Client: The target is a ribosomal subunit interface protein from Steroidobacteraceae, or possibly one domain of it: MQVQVNHDNRVRLAEDTAERLSKTVEDYLAKFAERITRVEMHLGDLNGGKGGPDKRCMLEARMSNLQPIAVTHHAETVQLAIDGALERLDHAISHAIGKRETH

My starting design is an 85-residue minibinder: SPRRERLIRLAEELYRRAEASIRDPELLALFRIGVRFILGELQGGEDLTASSPSVKAYINKYRRYRSRLTPDLQAFIEAFIAAHS

A model of the two together, with the target as the first chain:
Amino acid sequence: MQVQVNHDNRVRLAEDTAERLSKTVEDYLAKFAERITRVEMHLGDLNGGKGGPDKRCMLEARMSNLQPIAVTHHAETVQLAIDGALERLDHAISHAIGKRETH
Amino acid sequence: SPRRERLIRLAEELYRRAEASIRDPELLALFRIGVRFILGELQGGEDLTASSPSVKAYINKYRRYRSRLTPDLQAFIEAFIAAHS
């Protein structure tokens, strides 16, 4: 699968963090590798770094034989926003696959 | 700073220990994401403490998943957290 990481100008990432995040997301979702063709991650900061649960991670998974699945999570840190979005995406994909595989 | 350099070395060791110990790739990825952000902040000059949001997030993740980690990794993560106090 291909993984692309995008961030708005208010989210600061070290220069190699996007590439390392892409690899880590690919590893996290490896059990779905035959179902996912592409994942887009969008990182945002709604309050310009003023604090609170204003960091956002949106994940969109483009699927081989399913409609695209998108999730969003807000948190106080970029780390927590990513963690929550990955958990939501895992659950959403698992649910969609399970639903399709039952009568 | 000597403190920050020490924390950097502990974070790098934690990254290696997690990879050696955690068999579940999803669980491994979650712990590596957390260490990666902490390491990036330390290398960027941040003076992290146990009350820093990134460290607090890692503590919460550890508490949620600790029963799925080996005792050796548990002990190392607890020492890593304590080093931030």

Where does it sit?

Consultant: On a mostly helical surface, where the target's nonpolar L13, L21, Y28, V78, L80 and I82 lie among polar and charged residues, including R20, T24, K31, Q79, D83, E87 and D90. Nothing here is measured; every structure and every effect on binding is a computed prediction.

Client: Let's call the best design so far the template, beginning with this one. Its G34, in helix 2, just grazes the target's Q79. Would swapping the template for the G34E mutant improve predicted binding?

Consultant: No, it's a setback. The mutant has no reliable placement on the target. Glutamate probably needs more room than glycine leaves, and it may bring negative charge near the target's D83.

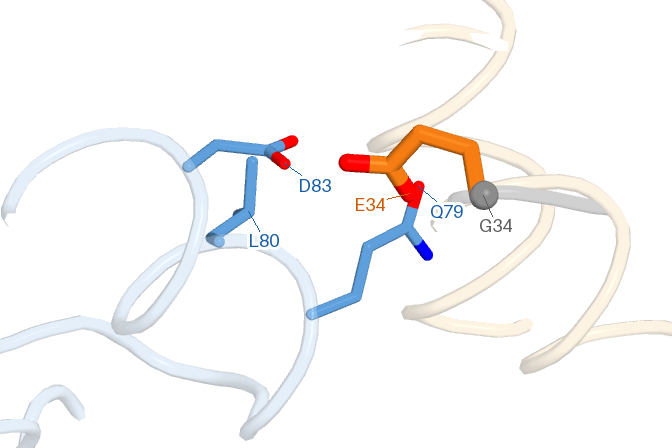
G34E laid onto the template's pose near target Q79, L80 and D83, with the old residue gray, the new one orange and the target's residues blue. Throughout, dashed lines are the polar contacts of just the one model drawn; the discussion ignores those that don't recur across predictions.

Client: The binder's L30, also in helix 2, rests against target Y28 and D83. Would L30E be a gain or a loss?

Consultant: A large predicted loss, with no dependable bound structure. The likely cost is trading a nonpolar contact for an acid right beside the acidic D83.

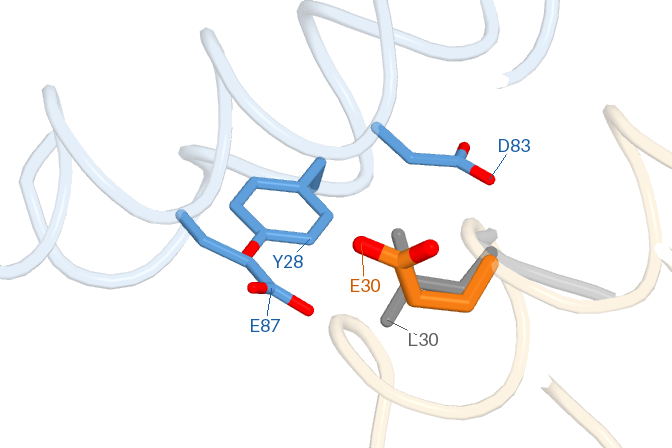
L30E overlaid on the template's pose, with target Y28, D83 and E87.

Client: L30S puts a small, uncharged residue in place of that same leucine. Would you keep it or drop it?

Consultant: Drop it; modelled binding suffers. Its position on the target is uncertain too, but serine presumably leaves empty some of the space that leucine fills.

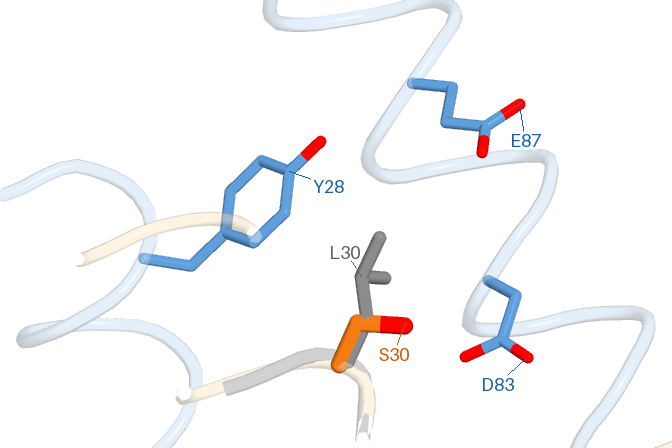
L30S overlaid on the template's pose, with target Y28, D83 and E87.

Client: In binder helix 3, Y65 hydrogen-bonds to target E87. Tell me what Y65K does to affinity.

Consultant: It's predicted to lower it. Lysine could pair with glutamate in principle, but no trustworthy complex emerges to show that. The tyrosine ring may supply shape or support that a flexible chain lacks.

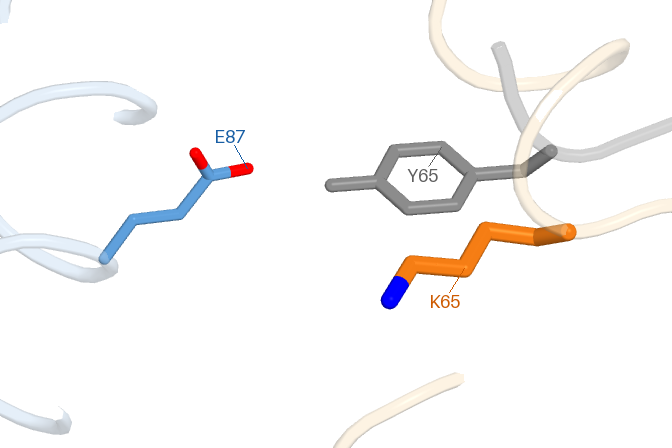
Y65K with target E87.

Client: E26, in binder helix 2, touches target Y28 and forms a salt bridge with K31, while lying near D90. Would the E26K mutant improve on the template?

Consultant: Yes, a large improvement is predicted, and it becomes the template. K26 still touches Y28 and now bridges to D90, though it sits near the like charge of K31. Elsewhere, binder Y15 meets target R20, binder R32 hydrogen-bonds to target T24, and binder I33 reaches target Q79, while binder L30 leaves Y28. My inference is that the target's acidic stretch of D83, E87 and D90 matters more here than K31 does.

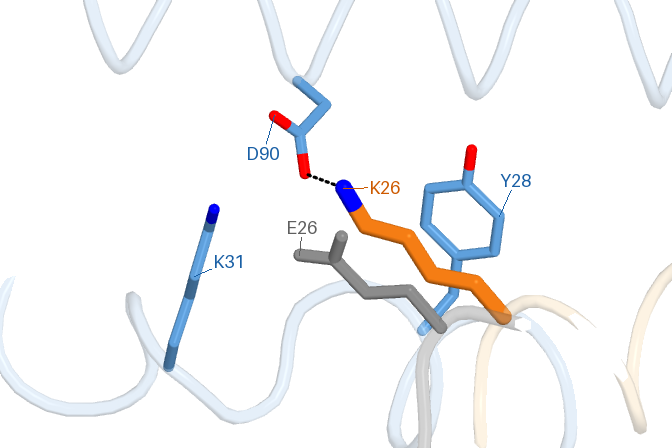
E26K with target Y28, K31 and D90.

Client: In this template, I33 of helix 2 nestles against target T24, Q79 and I82. Is I33K a gain or a loss?

Consultant: A heavy loss in computed binding, and no clear binding arrangement remains. Lysine probably carries its charge into a partly nonpolar spot, where shedding water is costly.

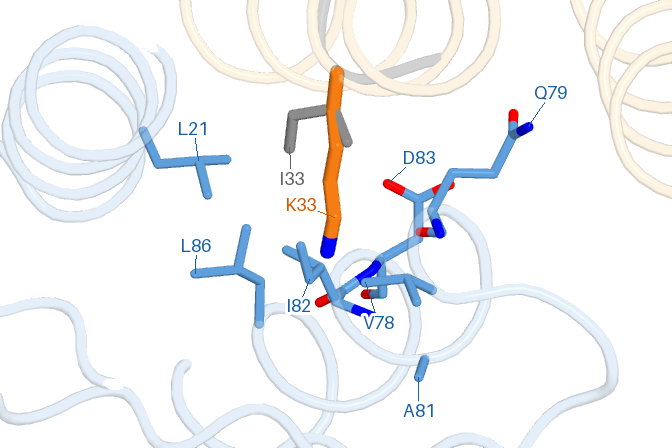
I33K overlaid on the template's pose, with target residues including L21, Q79, I82 and D83.

Client: I33Y offers those same target residues an aromatic ring instead of isoleucine. Keep it or drop it?

Consultant: Drop it; predicted binding suffers badly, again without a reliable complex. With both lysine and tyrosine faring poorly, the space seems to suit a compact, nonpolar side chain.

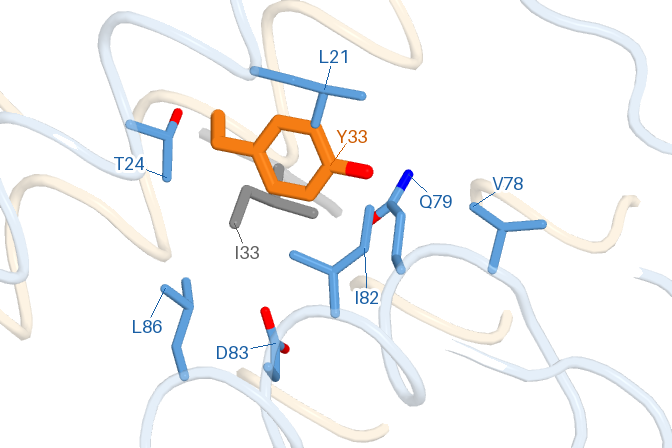
I33Y with target residues including L21, T24, Q79 and I82.

Client: The binder's A57, in helix 3, lies against target Q79 and L80. What does A57Q do to affinity?

Consultant: It lowers the predicted affinity. Q57 touches target T77 and L80 but gives up Q79. The binder also loses Y15's contact with target R20, R32's hydrogen bond to target T24 and R36's to the backbone of target E15. The longer side chain may nudge the whole binder out of place.

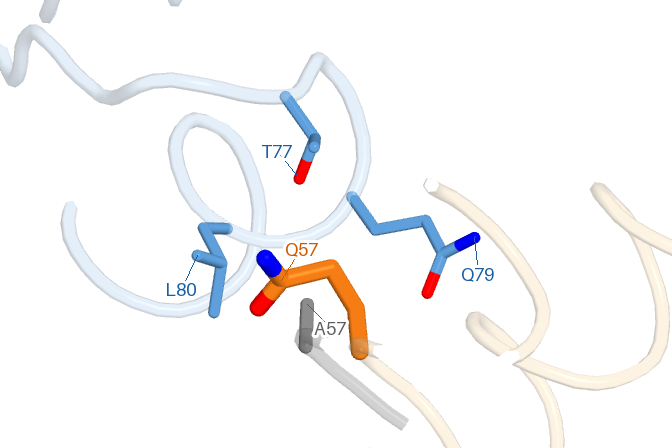
A57Q with target T77, Q79 and L80.

Client: A29, in binder helix 2, sits against target Y28. Would moving to A29Q improve things?

Consultant: No, it's an expected setback. Q29 reaches target T24 and D27 as well as Y28, and binder L30 regains Y28. But binder R32 loses its hydrogen bond to T24 and its salt bridge with D27, and binder Y15 leaves target R20. Glutamine appears to compete for the surface that R32 uses.

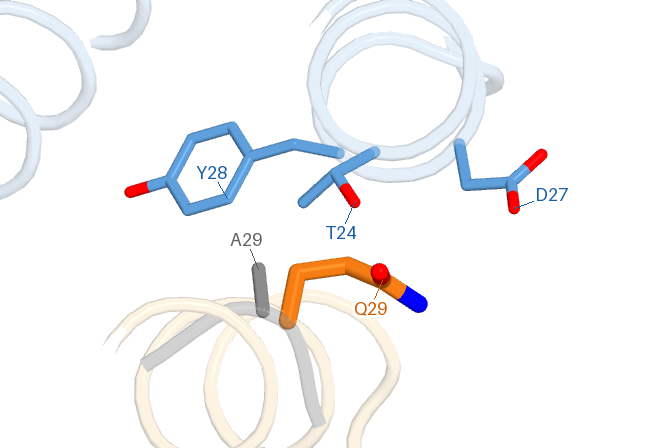
A29Q with target T24, D27 and Y28.

Client: F37, in binder helix 2, is surrounded by target L13, L21, V78, Q79 and I82. Would F37H be a gain or a loss?

Consultant: A large loss, by prediction. H37 touches target T77 and Q79 and hydrogen-bonds to Q79, but the leucine, valine and isoleucine contacts disappear, as does binder R32's bond to target T24. A smaller, polar ring apparently cannot replace phenylalanine in this greasy patch.

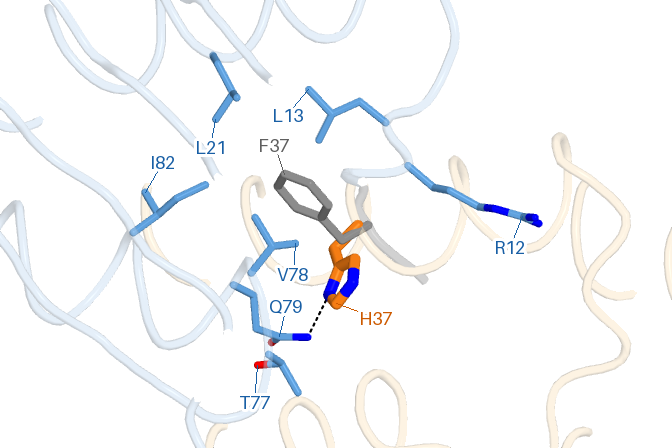
F37H with target residues including L13, L21, T77, Q79 and I82.

Client: K61, in binder helix 3, hydrogen-bonds to target Q79 and forms a salt bridge with D83. Would you keep K61T?

Consultant: Drop it; modelled binding falls sharply, and the binder has no convincing placement. Threonine is short and neutral, so it probably can neither reach those partners nor offset the charge of D83.

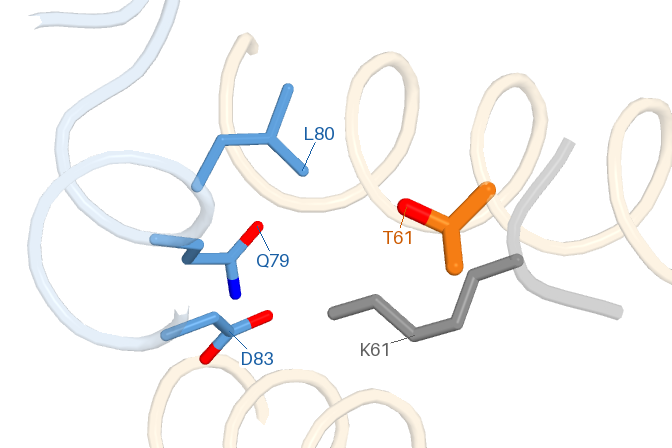
K61T with target Q79, L80 and D83.

Client: G40, in binder helix 2, only brushes target A14. Tell me how G40Y affects affinity.

Consultant: Computed affinity goes down. Y40 lies along target R12, L13 and A14 and hydrogen-bonds to the R12 backbone, and binder A29, L30 and R36 pick up some packing. However, hydrogen bonds vanish from binder R32 to target T24, and from binder R36 to target T17 and the E15 backbone. Fitting the ring in may shift the helix at a cost the added contacts don't repay.

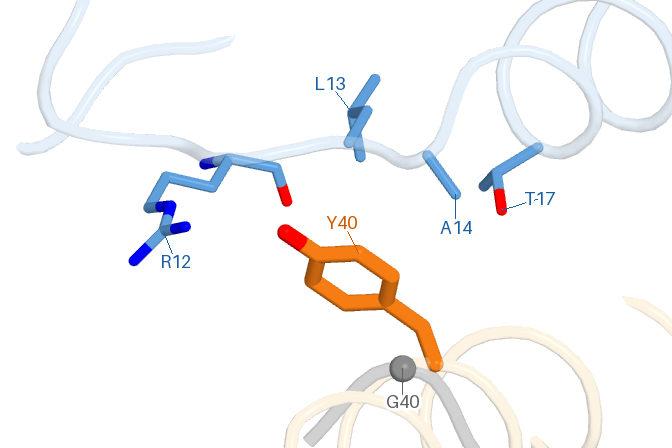
G40Y with target R12, L13, A14 and T17.

Client: Back to binder K61, the partner of target Q79 and D83. Would K61L make a better template?

Consultant: No, it's a major predicted setback, with no settled bound structure. Leucine is larger and greasier than threonine yet also does badly, which suggests that lysine's long reach and charged tip are what count.

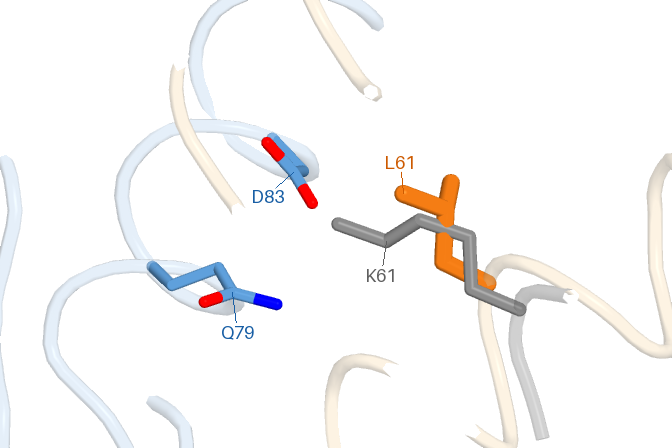
K61L with target Q79 and D83.

Client: A57Y puts a ring where the binder's alanine meets target Q79 and L80. Gain or loss?

Consultant: A loss in modelled binding. Y57 keeps those neighbors and also touches and hydrogen-bonds to target D83, while binder R36 settles against target T17. Yet binder Y15 loses target R20, binder I33 loses target I82, and binder R32 loses its bond to target T24. As with glutamine, bulk here seems to disturb the fit farther away.

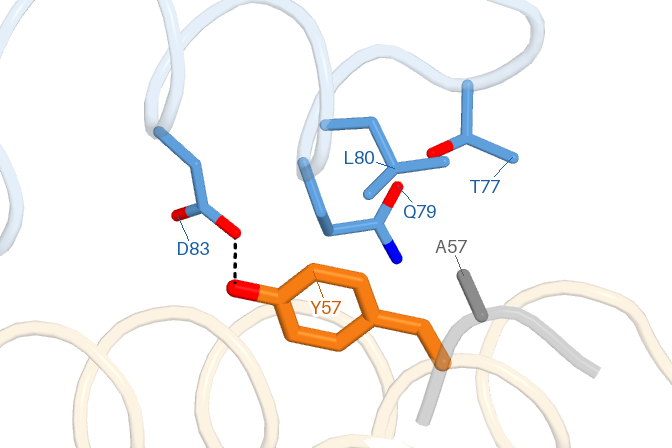
A57Y with target T77, Q79, L80 and D83.

Client: And A57R, at the same spot beside target Q79 and L80: keep or drop?

Consultant: Drop it; binding is expected to suffer greatly. There is no reliable complex to inspect. Target D83 might attract an arginine, but every larger residue tried here does worse than alanine, so crowding is the likely trouble.

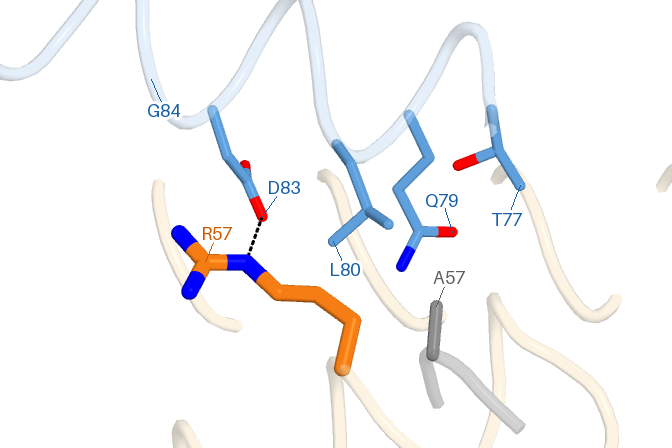
A57R with target T77, Q79, L80, D83 and G84.

Client: With K26 in place, binder L30 rests only against target D83. What does L30S do to affinity in this template?

Consultant: It lowers it here too, the predictions say. S30 hydrogen-bonds to D83, and binder I33 gains contact with target L21. A hydrogen bond that water could equally supply is probably poor compensation for leucine's nonpolar bulk.

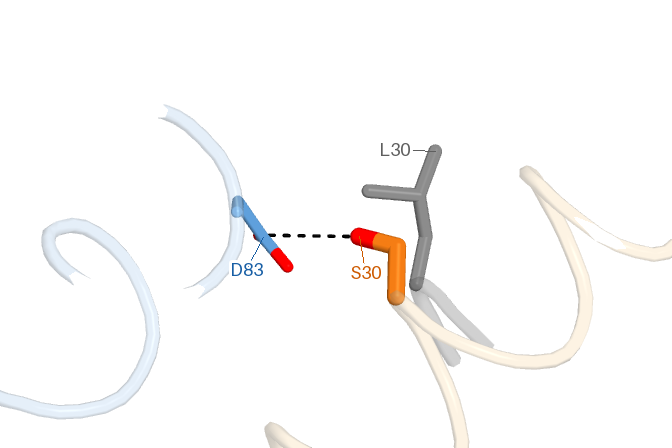
L30S with target D83.

Client: R36, in binder helix 2, hydrogen-bonds to target T17 and the E15 backbone, forms a salt bridge with D16, and lies against the positively charged R20. Would swapping to R36A improve our binder?

Consultant: Yes, it's a predicted improvement, and the template now carries E26K and R36A. A36 keeps only the R20 contact, and binder I33 gains target L21. Relief from repulsion between the arginines plausibly outweighs the lost polar bonds, which may be worth little on a flexible side chain.

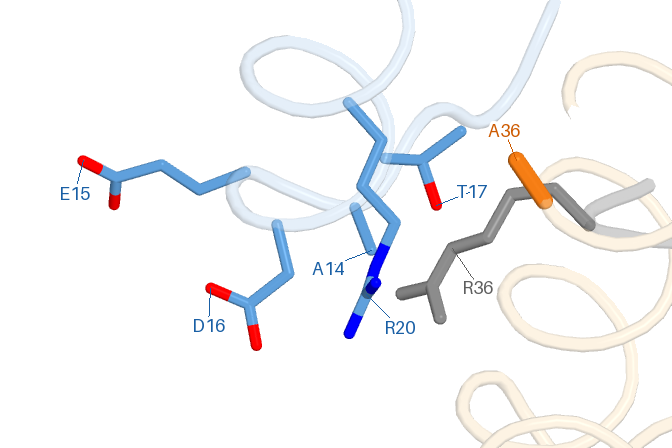
R36A with target A14, E15, D16, T17 and R20.

Client: S54, in binder helix 3, hydrogen-bonds through its backbone to target Q79. Would S54N be a gain or a loss?

Consultant: A computed gain, so this change joins the template. N54 keeps the backbone bond and also bonds to Q79 through its side chain. Binder K26 adds a salt bridge with target E87, while binder A57 loses touch with Q79. Asparagine's amide seems to reach a partner that serine's shorter side chain misses.

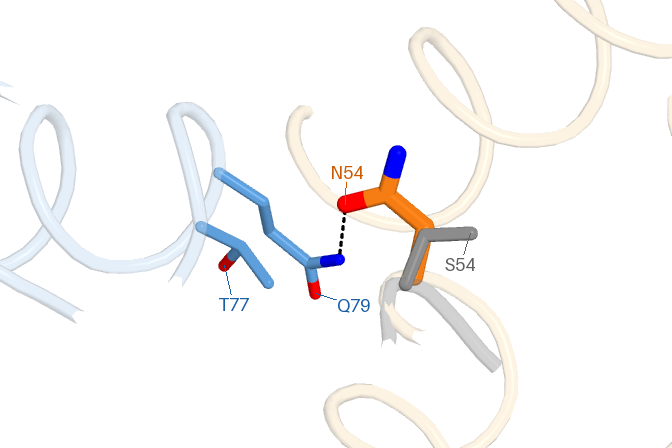
S54N with target T77 and Q79.

Client: R32, in binder helix 2, leans on target T24 and pairs with D27, close to the like charge of K23. Would you keep the R32P mutant or drop it?

Consultant: Drop it; predicted binding suffers. P32 makes no lasting contact with the target. Binder A29 gains target T24 and D27, and binder L30 regains target Y28, but the binder's K26, I33 and F37 lose target E87, Q79 and L21, respectively. Besides removing the D27 salt bridge, proline probably distorts the helix, since it cannot donate a backbone hydrogen bond.

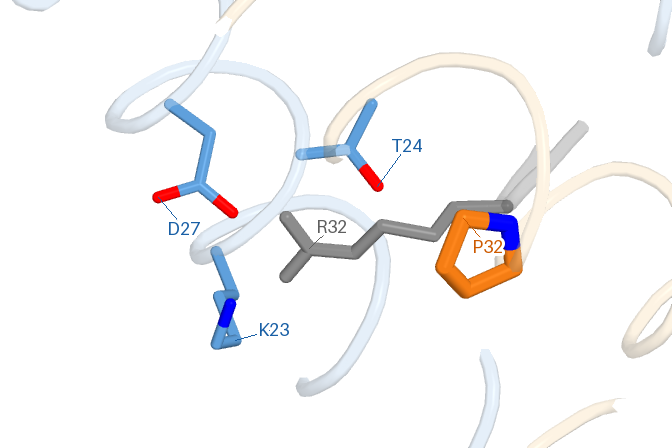
R32P with target K23, T24 and D27.

Client: Which design comes out best overall?

Consultant: The one with E26K, R36A and S54N. It is predicted to bind far better than the start, and its interface is modelled with confidence. Its sequence is: SPRRERLIRLAEELYRRAEASIRDPKLLALFRIGVAFILGELQGGEDLTASSPNVKAYINKYRRYRSRLTPDLQAFIEAFIAAHS

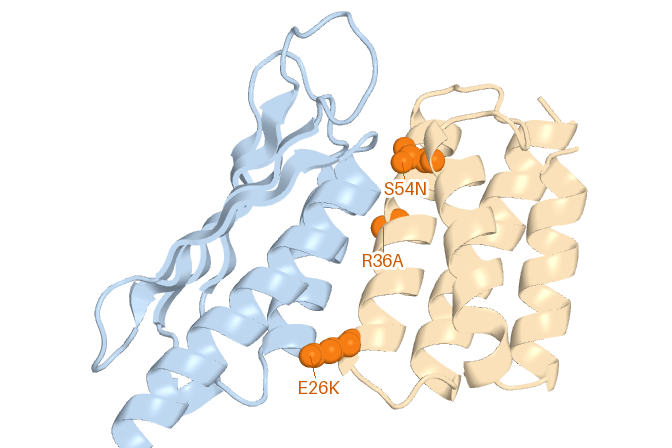
The whole final complex, with the target pale blue, the binder pale orange and the side chains changed by E26K, R36A and S54N as orange spheres.

Client: So what does this target want from a binder?

Consultant: The predictions favor a nonpolar center on binder helix 2: phenylalanine at 37 against target L13, L21, V78 and I82, a compact isoleucine at 33 beside it, and leucine at 30. Around that, they favor positive side chains facing the target's acids, with lysine at 26 for E87 and D90, lysine at 61 for D83, and probably arginine at 32 for D27, though only proline is compared there. Target Q79 suits hydrogen-bonding partners, supplied by binder N54 and K61. In the starting design, tyrosine is also preferred to lysine at binder position 65.

Elsewhere on the binder, they favor small residues: alanine at 29, 36 and 57, and glycine at 34 and 40. They argue against acids near the target's acidic stretch, arginine at 36 beside target R20, polar replacements in the nonpolar center, and proline within helix 2. They also warn against bulk that adds contacts locally while displacing others across the interface.